# Nanobody mutations against a DUF2007 protein

A tryptophan on a helix of the target, a DUF2007 domain-containing protein from Lentimicrobium, offers a broad aromatic surface to a binder. Our nanobody (VHH) starts out against this ring and the mostly helical surface nearby.

Target sequence: MKSNSENVPVRIYSGSPWHAALLKSILEDAGIPAFLKDEYIATIAPWNAAPGGYNTTDVMVAGQDFEAGRAIAETFEQNLRNDG

Starting nanobody: QVKLQESGGGLVQPGGSLRLSCASSVPISSLVGMGWYRQAPGKQRELVAGILRNGKLEYADSVKGRFTISRDDAKNTVFLQMNSLTTEDTAVYYCNAYLLVSLRLYSYWGQGTQVTVSS

Co-folded model of the target and the binder:
């Protein structure tokens, strides 16, 4: 029996809003639901979005999707690191 | 296998305009995203503008209102219209694209095109 902690959203990527949005779209094409943390935080508590998140957006998946989502994110990060 | 070819760079005076093109060897509708990056001397490569397959656009704050990314699916080409150029826009501009096949992500880069803004 899996614990409820495996359903808790986990971060698989943090980067610019463009890169986060692109990765989210890639994950959804792969059948992995994903959402952006800054969109989530700004909707609930907009005063908290500015201090920790300017130019940085997190991509979140369900805990059960961590391994698959992280594998895609690692290739994505390697592309960004190797090119610049 | 995706090949990207940039064109349209050159020398322009401050306040001038250029249009960059990135031609793709495959239908750009099959790519999950495309974008433009630039690298100025002594700086790291940075995002300029991007366009997702679903049409969502992103721009760097430094170019908002001056640059426009667009695509022409019939020509398999993505464009970057650059207006009101300043010397701070001088850089090599690179096209980048992503292809997703099953669960495998592939990335491709063009060779770059030089943009120089100088009086």
């Amino acid at each position: 029996m899996k614990s409820n902690s495996e359903n808790v959203p986990v971060r698989i990527y943090s980067g610019s809003p463009w890169h986060a949005a692109l990765l989210k779209s890639i994950l959804e094409d792969a059948g992995i639901p994903a959402f952006l943390k800054d969109e989530y935080i700004a909707t609930i508590a907009p005063w908290n979005a500015a201090p920790g998140g300017y130019n940085t957006t997190d991509v979140m998946v369900a805990g059960q999707d961590f391994e698959a989502g992280r594998a895609i994110a690692e290739t994505f990060e390697q592309n960004l690191r190797n090119d610049g | 296998q995706v090949k990207l070819q940039e064109s349209g760079g050159g020398l322009v005076q401050p306040g001038g305009s250029l249009r960059l093109s990135c031609a793709s060897s495959v239908p750009i509708s099959s790519l999950v995203g495309m974008g433009w990056y630039r690298q100025a001397p002594g700086k790291q490569r940075e995002l300029v503008a991007g366009i997702l397959r679903n049409g969502k656009l992103e721009y760097a704050d430094s170019v908002k209102g001056r640059f426009t990314i667009s695509r022409d699916d019939a020509k398999n080409t993505v464009f970057l219209q650059m207006n009101s150029l300043t010397t701070e826009d001088t850089a090599v501009y690179y096209c980048n694209a992503y292809l997703l096949v099953s669960l495998r992500l592939y990335s491709y880069w063009g060779q770059g095109t030089q943009v120089t803004v100088s009086s």

All structures and outcomes here are computed, so experiments might show something different. Numbering is sequential along each chain, not an antibody scheme. Each step mutates the template, the best design so far, and is compared with it.

## Step 1: S107T

Binder Ser107, in CDR3, packs against and hydrogen-bonds to target Asn79. Does the S107T variant hold the target more tightly?

Prediction: Seemingly not; its grip loosens.

Threonine keeps these contacts, and binder Lys56 reaches target Ala21, but binder Tyr98 and Trp109 lose their hydrogen bonds to Asn79. The added methyl may unsettle those neighbours. The template stays.

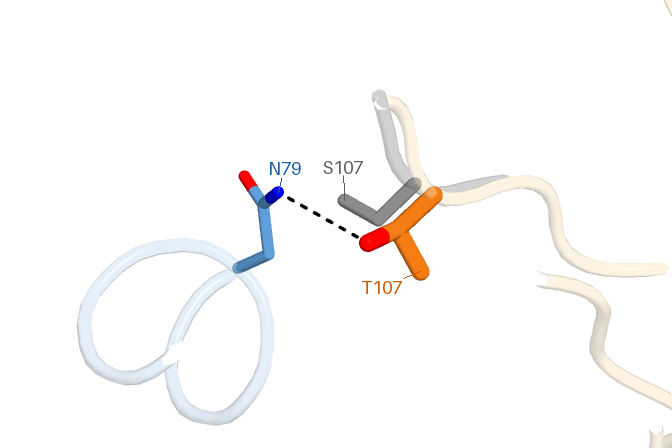
S107T beside target Asn79, with the old side chain gray, the new one orange and target residues blue. These views use one predicted model apiece and draw its polar contacts as dashes; some don't hold up in repeat predictions, and the text doesn't count them.

## Step 2: Y98V

Binder Tyr98, in CDR3, lies against target Leu22, Phe76 and Asn79, and hydrogen-bonds to Asn79. What would you expect from Y98V?

Prediction: Expect much weaker binding.

No reliable bound arrangement emerges. Valine is probably too short to cover the surface the ring spans. We keep tyrosine.

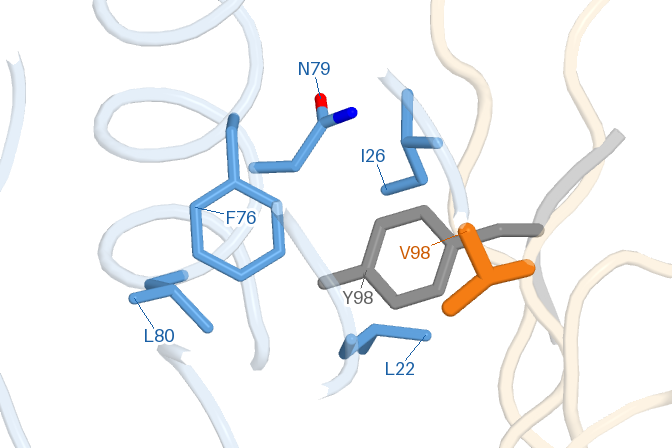
Y98V with target Leu22, Ile26, Phe76, Asn79 and Leu80.

## Step 3: L105M and S107T

In the binder's CDR3, Leu105 rests on target Ile26, Thr75 and Phe76, while Ser107 bonds to target Asn79. Which way does binding move with L105M and S107T?

Prediction: Nowhere; it stays about flat.

The binder shifts. Met105 meets target Ile26, Phe76 and Asn79, bonding to the last through a backbone group, and Thr107 moves to target Asp83. Binder Tyr98 loses Phe76 and Asn79. Since S107T alone is unfavourable, methionine may be offsetting it. Neither is kept.

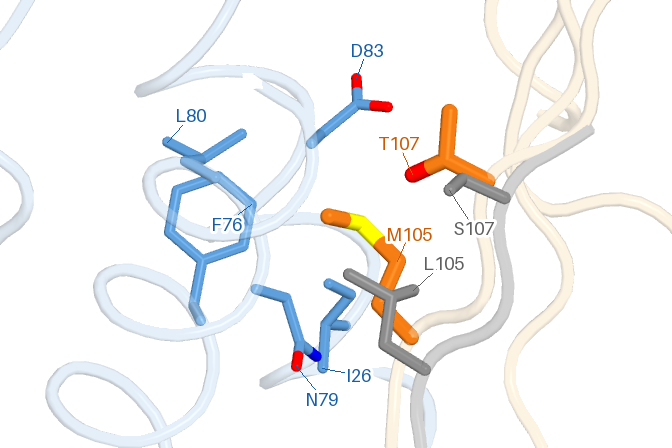
L105M and S107T with target Ile26, Phe76, Asn79, Leu80 and Asp83, the old binder laid onto the new pose.

## Step 4: N96Y and S107T

Binder Asn96, in CDR3, only grazes target Asn79, the partner of binder Ser107. Does N96Y with S107T enhance affinity over the template?

Prediction: No, it is diminished.

The binder's placement is uncertain. S107T already costs something alone, so the tyrosine's share is unclear. Both are dropped.

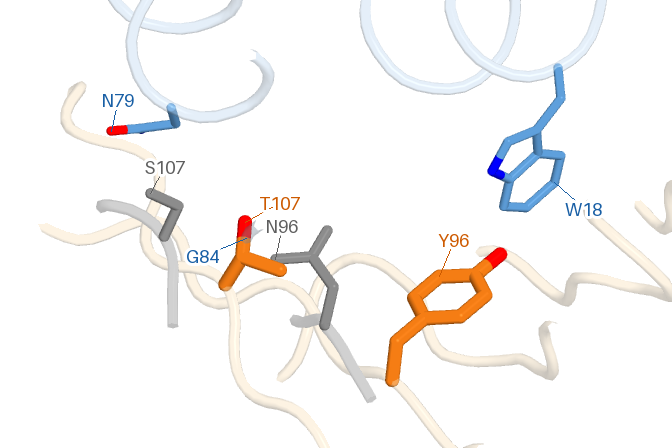
S107T and N96Y with target Trp18, Asn79 and Gly84.

## Step 5: L103V

Binder Leu103, in CDR3, sits against target Ala30. If we introduce L103V, should the binder improve?

Prediction: No, expect a decline.

Valine loses Ala30 and merely brushes target Ile72, suggesting that this nonpolar contact needs leucine's reach. Leucine stays.

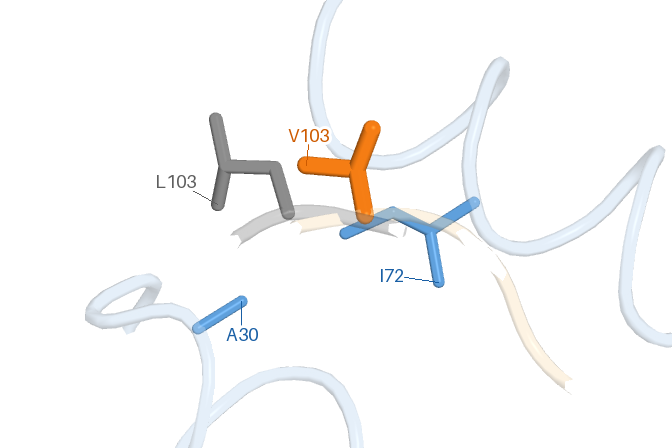
L103V with target Ala30 and Ile72.

## Step 6: Y98V and L100H

Binder Tyr98 spans target Leu22, Phe76 and Asn79, and its CDR3 neighbour Leu100 touches target Asp29 and Ala30. Where does Y98V with L100H belong: stronger, weaker or no change?

Prediction: Weaker binder.

The model cannot place it dependably. The drop is milder than with Y98V alone, but no contacts are available to explain why. The template stands.

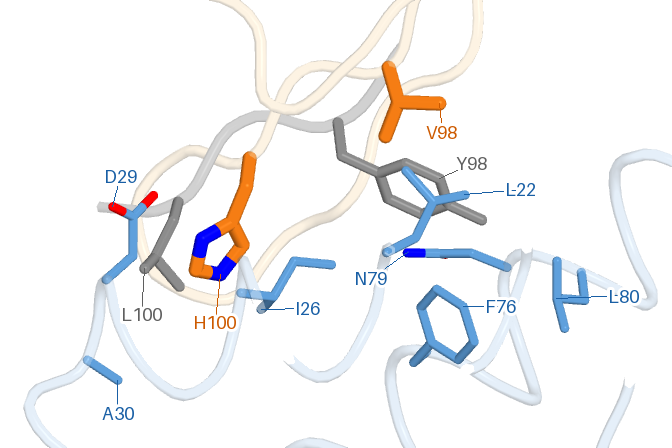
Y98V and L100H with target Leu22, Ile26, Asp29, Ala30, Phe76, Asn79 and Leu80.

## Step 7: Y98L

Leucine replaces binder Tyr98 against target Leu22, Phe76 and Asn79. Does the Y98L variant hold on more tightly?

Prediction: Seemingly not; its hold weakens.

Its position is unresolved, though the loss is smaller than with valine alone. Leucine may supply some of the ring's nonpolar bulk without its shape. Tyrosine remains.

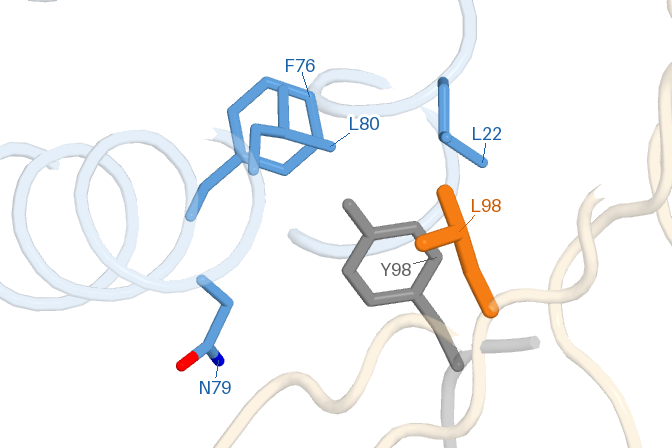
Y98L with target Leu22, Phe76, Asn79 and Leu80.

## Step 8: Y98L and L105W

Binder Tyr98 and Leu105 share target Phe76, with Leu105 also touching target Ile26 and Thr75. What would you expect from Y98L with L105W?

Prediction: Expect far weaker binding.

No convincing complex forms. The decline exceeds that of Y98L alone, so tryptophan probably adds a burden, perhaps through its bulk. Neither is kept.

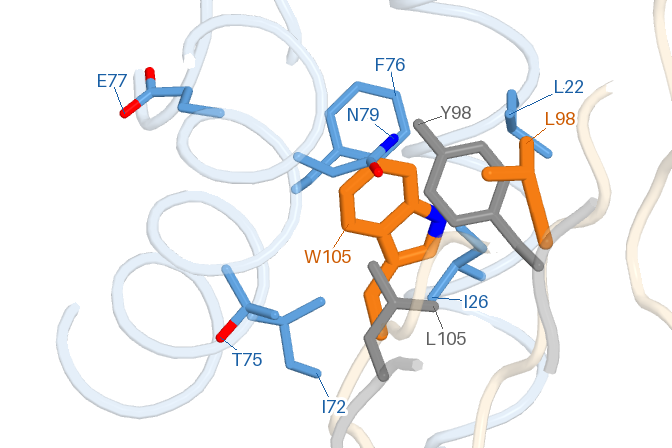
L105W and Y98L with target Leu22, Ile26, Ile72, Thr75, Phe76, Glu77 and Asn79, the variant laid onto the earlier design's pose.

## Step 9: Y98G

Glycine removes the binder side chain that covers target Leu22, Phe76 and Asn79. Which way does binding move with Y98G?

Prediction: Sharply downward.

The binder finds no settled position. Glycine likely leaves a gap and loosens the CDR3 backbone. The template is unchanged.

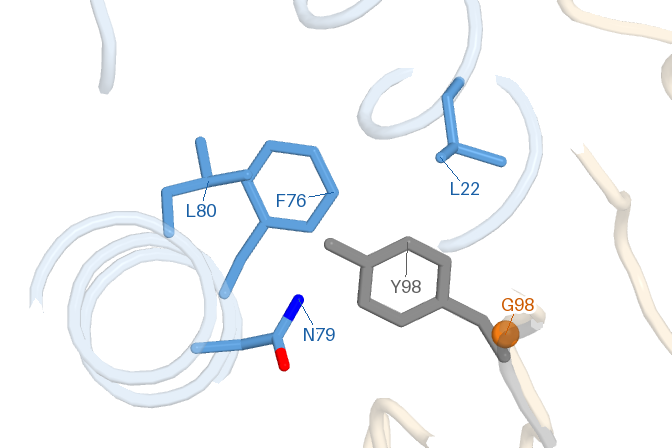
Y98G with target Leu22, Phe76, Asn79 and Leu80, the variant laid onto the earlier design's pose.

## Step 10: V32L

Binder Val32, in CDR1, touches target Ile26 and Asp29. Does V32L enhance affinity over the template?

Prediction: Yes, it is enhanced.

Leucine lies against target Leu22 and Ile26, trading a charged neighbour for a nonpolar one, which plausibly suits it better. The binder shifts, bringing its Tyr37 into a hydrogen bond with target Trp18, its Glu58 onto target Pro17 and its Leu105 onto target Asn79. Binder Tyr98 gives up Phe76 and Asn79, so its hydrogen bond seems dispensable. V32L enters the template.

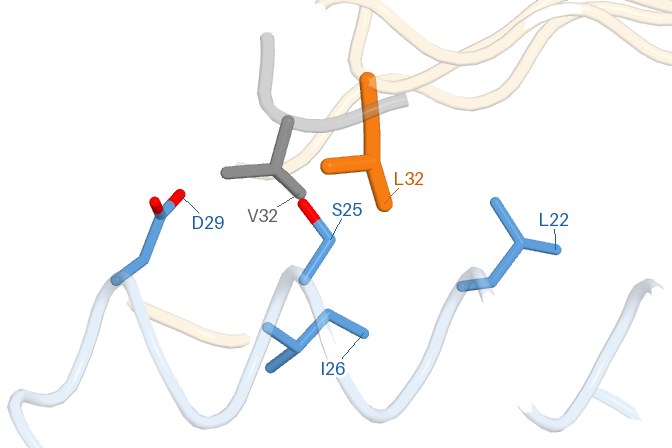
V32L with target Leu22, Ser25, Ile26 and Asp29.

## Step 11: G50R

Binder Gly50, in CDR2, makes only glancing contact with target Trp18. If we introduce G50R, should the binder improve?

Prediction: No, expect a steep decline.

No trustworthy pose results. There may be no room for a long, charged side chain beside the tryptophan. Glycine stays.

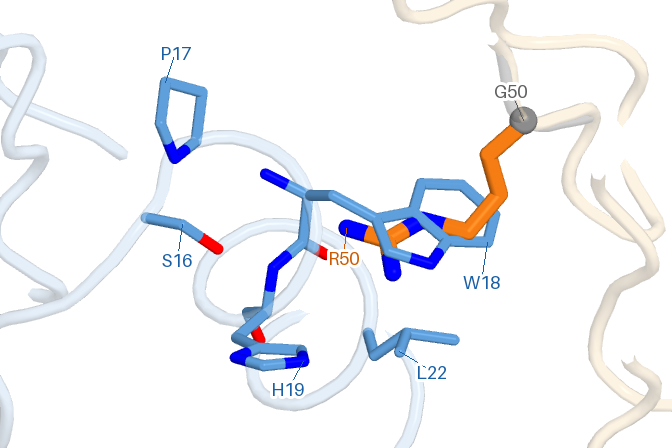
G50R with target Ser16, Pro17, Trp18, His19 and Leu22, the variant laid onto the earlier design's pose.

## Step 12: L52F and Y98E

Binder Leu52, in CDR2, covers target Trp18, Ala21 and Leu22, and binder Tyr98 now rests on Leu22. Where does L52F with Y98E belong: stronger, weaker or no change?

Prediction: Much weaker binder.

The arrangement is uncertain. Glutamate would put a charge against nonpolar Leu22, and phenylalanine might crowd Trp18, but their effects cannot be separated. Both are dropped.

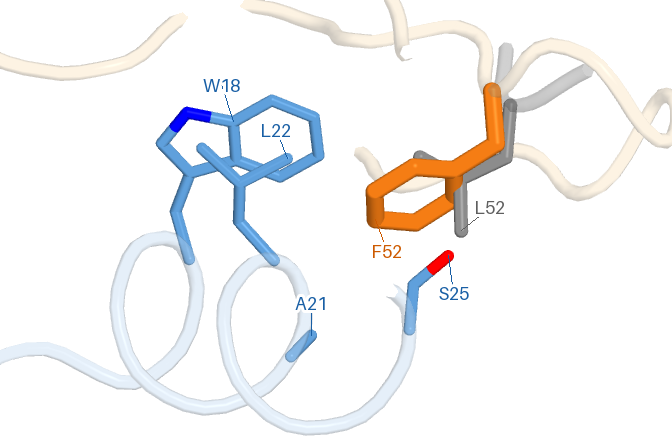
L52F with target Trp18, Ala21, Leu22 and Ser25.

## Step 13: L32Y and E58L

Binder Leu32 contacts target Leu22 and Ile26, while binder Glu58, in CDR2, lies along target Pro17 and Trp18. Does the variant with L32Y and E58L hold on more tightly?

Prediction: Seemingly not; its grip loosens greatly.

The model gives no dependable placement. Tyrosine may be too large for its slot, though this pair cannot assign the blame. The template stands.

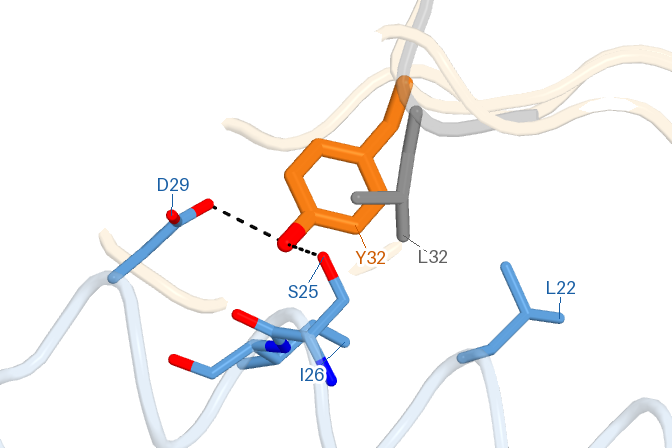
L32Y with target Leu22, Ser25, Ile26 and Asp29.

## Step 14: L105M

Binder Leu105 now touches target Phe76 and Asn79. What would you expect from L105M alone?

Prediction: Expect stronger binding, probably.

Methionine keeps both, adds target Ile26 and Leu80, and gains a backbone hydrogen bond to Asn79. Binder Tyr98 also reaches target Trp18. A flexible, unbranched chain seems to fit well between these helices. L105M joins V32L in the template.

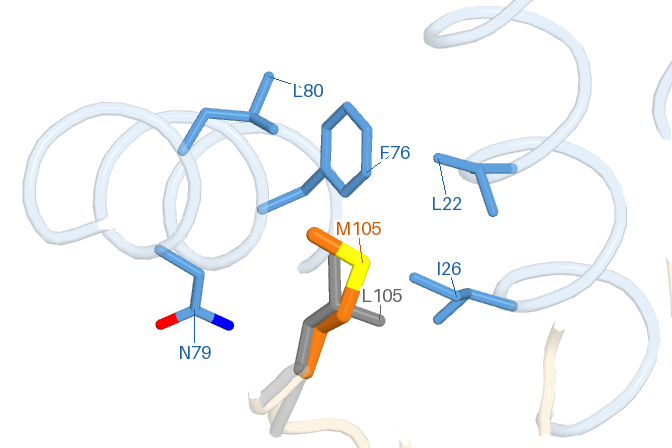
L105M with target Leu22, Ile26, Phe76, Asn79 and Leu80.

## Step 15: M105W

Binder Met105 nestles among target Ile26, Phe76, Asn79 and Leu80. Which way does binding move with M105W?

Prediction: Steeply downward.

Tryptophan keeps the same partners and the backbone hydrogen bond, so the contacts do not explain the loss. Its rigid bulk may strain the fit, consistent with step 8. Methionine stays.

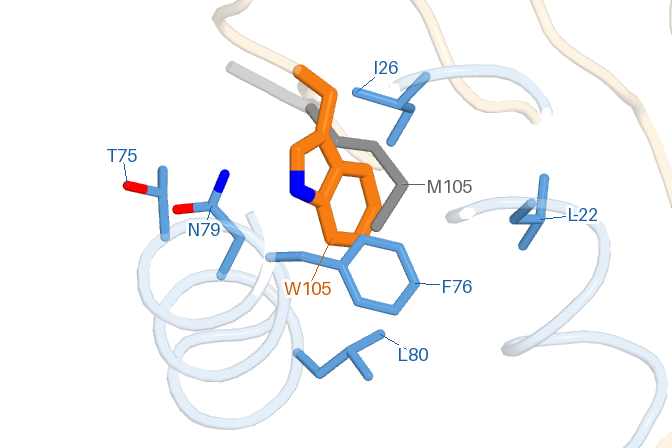
M105W with target Leu22, Ile26, Thr75, Phe76, Asn79 and Leu80.

## Step 16: L32Y

Binder Leu32 sits against target Leu22 and Ile26. Does L32Y alone enhance affinity over the template?

Prediction: No, it is greatly diminished.

No credible pose emerges. A space that accepts valine and favours leucine is probably too tight for tyrosine, which could also account for step 13. Leucine stays.

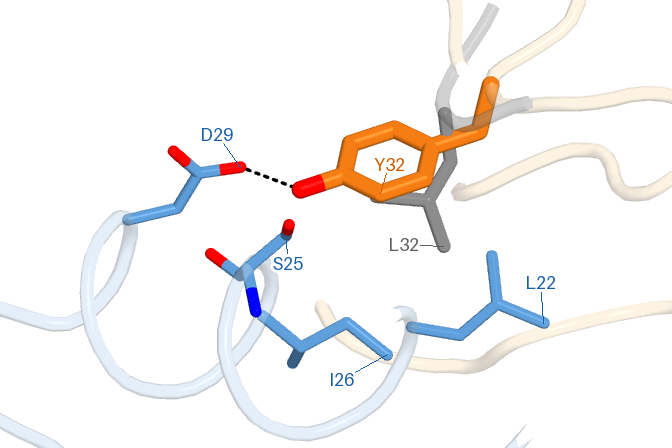
L32Y with target Leu22, Ser25, Ile26 and Asp29.

## Step 17: G33A and R104Y

Binder Gly33, in CDR1, has no consistent contact with the target, and binder Arg104, in CDR3, skims target Thr75 and Asn79. If we introduce G33A and R104Y, should the binder improve?

Prediction: Yes, improvement is expected.

Ala33 touches target Trp18, which binder Tyr98 releases. Tyr104 lies against Thr75 and Asn79 and hydrogen-bonds to Asn79. The methyl may fill a small gap while the ring offers a firmer surface than arginine, but neither is tested alone. Both enter the template.

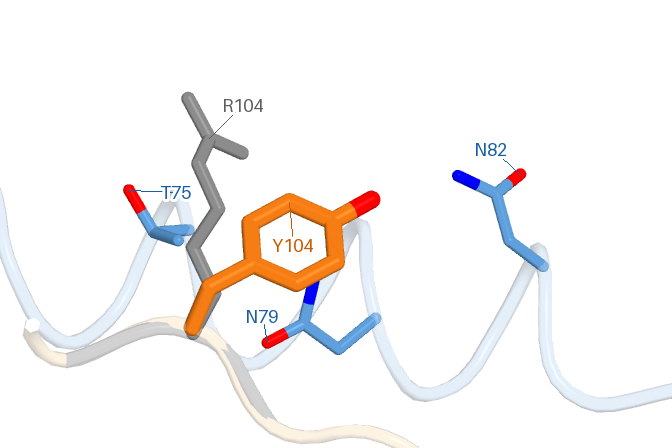
R104Y with target Thr75, Asn79 and Asn82.

## Step 18: L32Y

Binder Leu32, now next to Ala33, still contacts target Leu22 and Ile26. Where does L32Y belong on this template: stronger, weaker or no change?

Prediction: Much weaker binder.

Again the binder cannot be placed reliably, suggesting that the neighbouring alanine does not relieve the crowding. Leucine is retained.

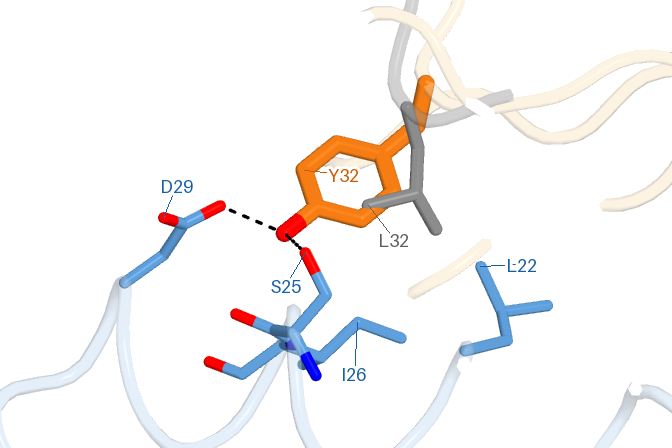
L32Y with target Leu22, Ser25, Ile26 and Asp29.

## The resulting design

The best design comes from step 17 and carries V32L, G33A, R104Y and L105M. It is predicted to bind far better than the starting nanobody, with a confidently modelled interface.

Final sequence: QVKLQESGGGLVQPGGSLRLSCASSVPISSLLAMGWYRQAPGKQRELVAGILRNGKLEYADSVKGRFTISRDDAKNTVFLQMNSLTTEDTAVYYCNAYLLVSLYMYSYWGQGTQVTVSS

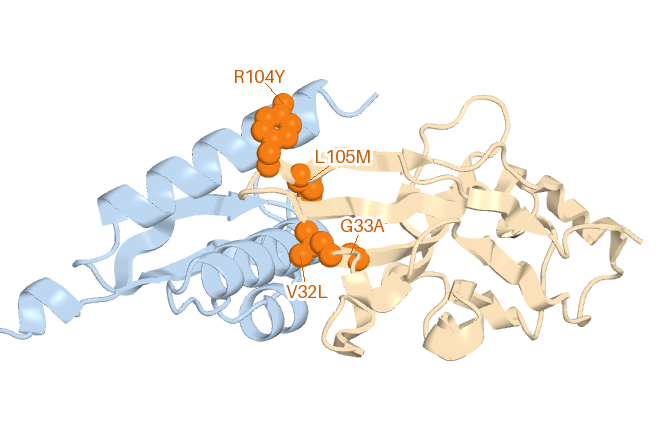
The whole final complex, with the target pale blue, the binder pale orange and side chains that differ from the start as orange spheres.

## What this target wants

The predictions favour close nonpolar packing on target Trp18, Leu22 and Ile26. That means leucine at binder position 32, tyrosine at 98 and small residues at 33 and 50. Binder Leu47, Leu52 and Glu58 also surround Trp18, and Tyr37 hydrogen-bonds to it.

Around target Phe76, Asn79 and Leu80, they favour a flexible methionine at binder position 105. Tyrosine at 104 bonds to Asn79, though its benefit is seen only together with Ala33. Leucine at 103 reaches target Ala30 and Ile72.

Polar contacts complete the modelled interface. Binder Arg53 forms a salt bridge with target Asp29, and binder Ser107 and Trp109 hydrogen-bond to target Asp83. Of these binder residues, only Ser107 is varied, and serine is preferred to threonine on the starting design.

The predictions argue against tyrosine at binder position 32, tryptophan at 105, arginine at 50, valine at 103 and smaller side chains at 98. Extra bulk appears to help only where its shape fits.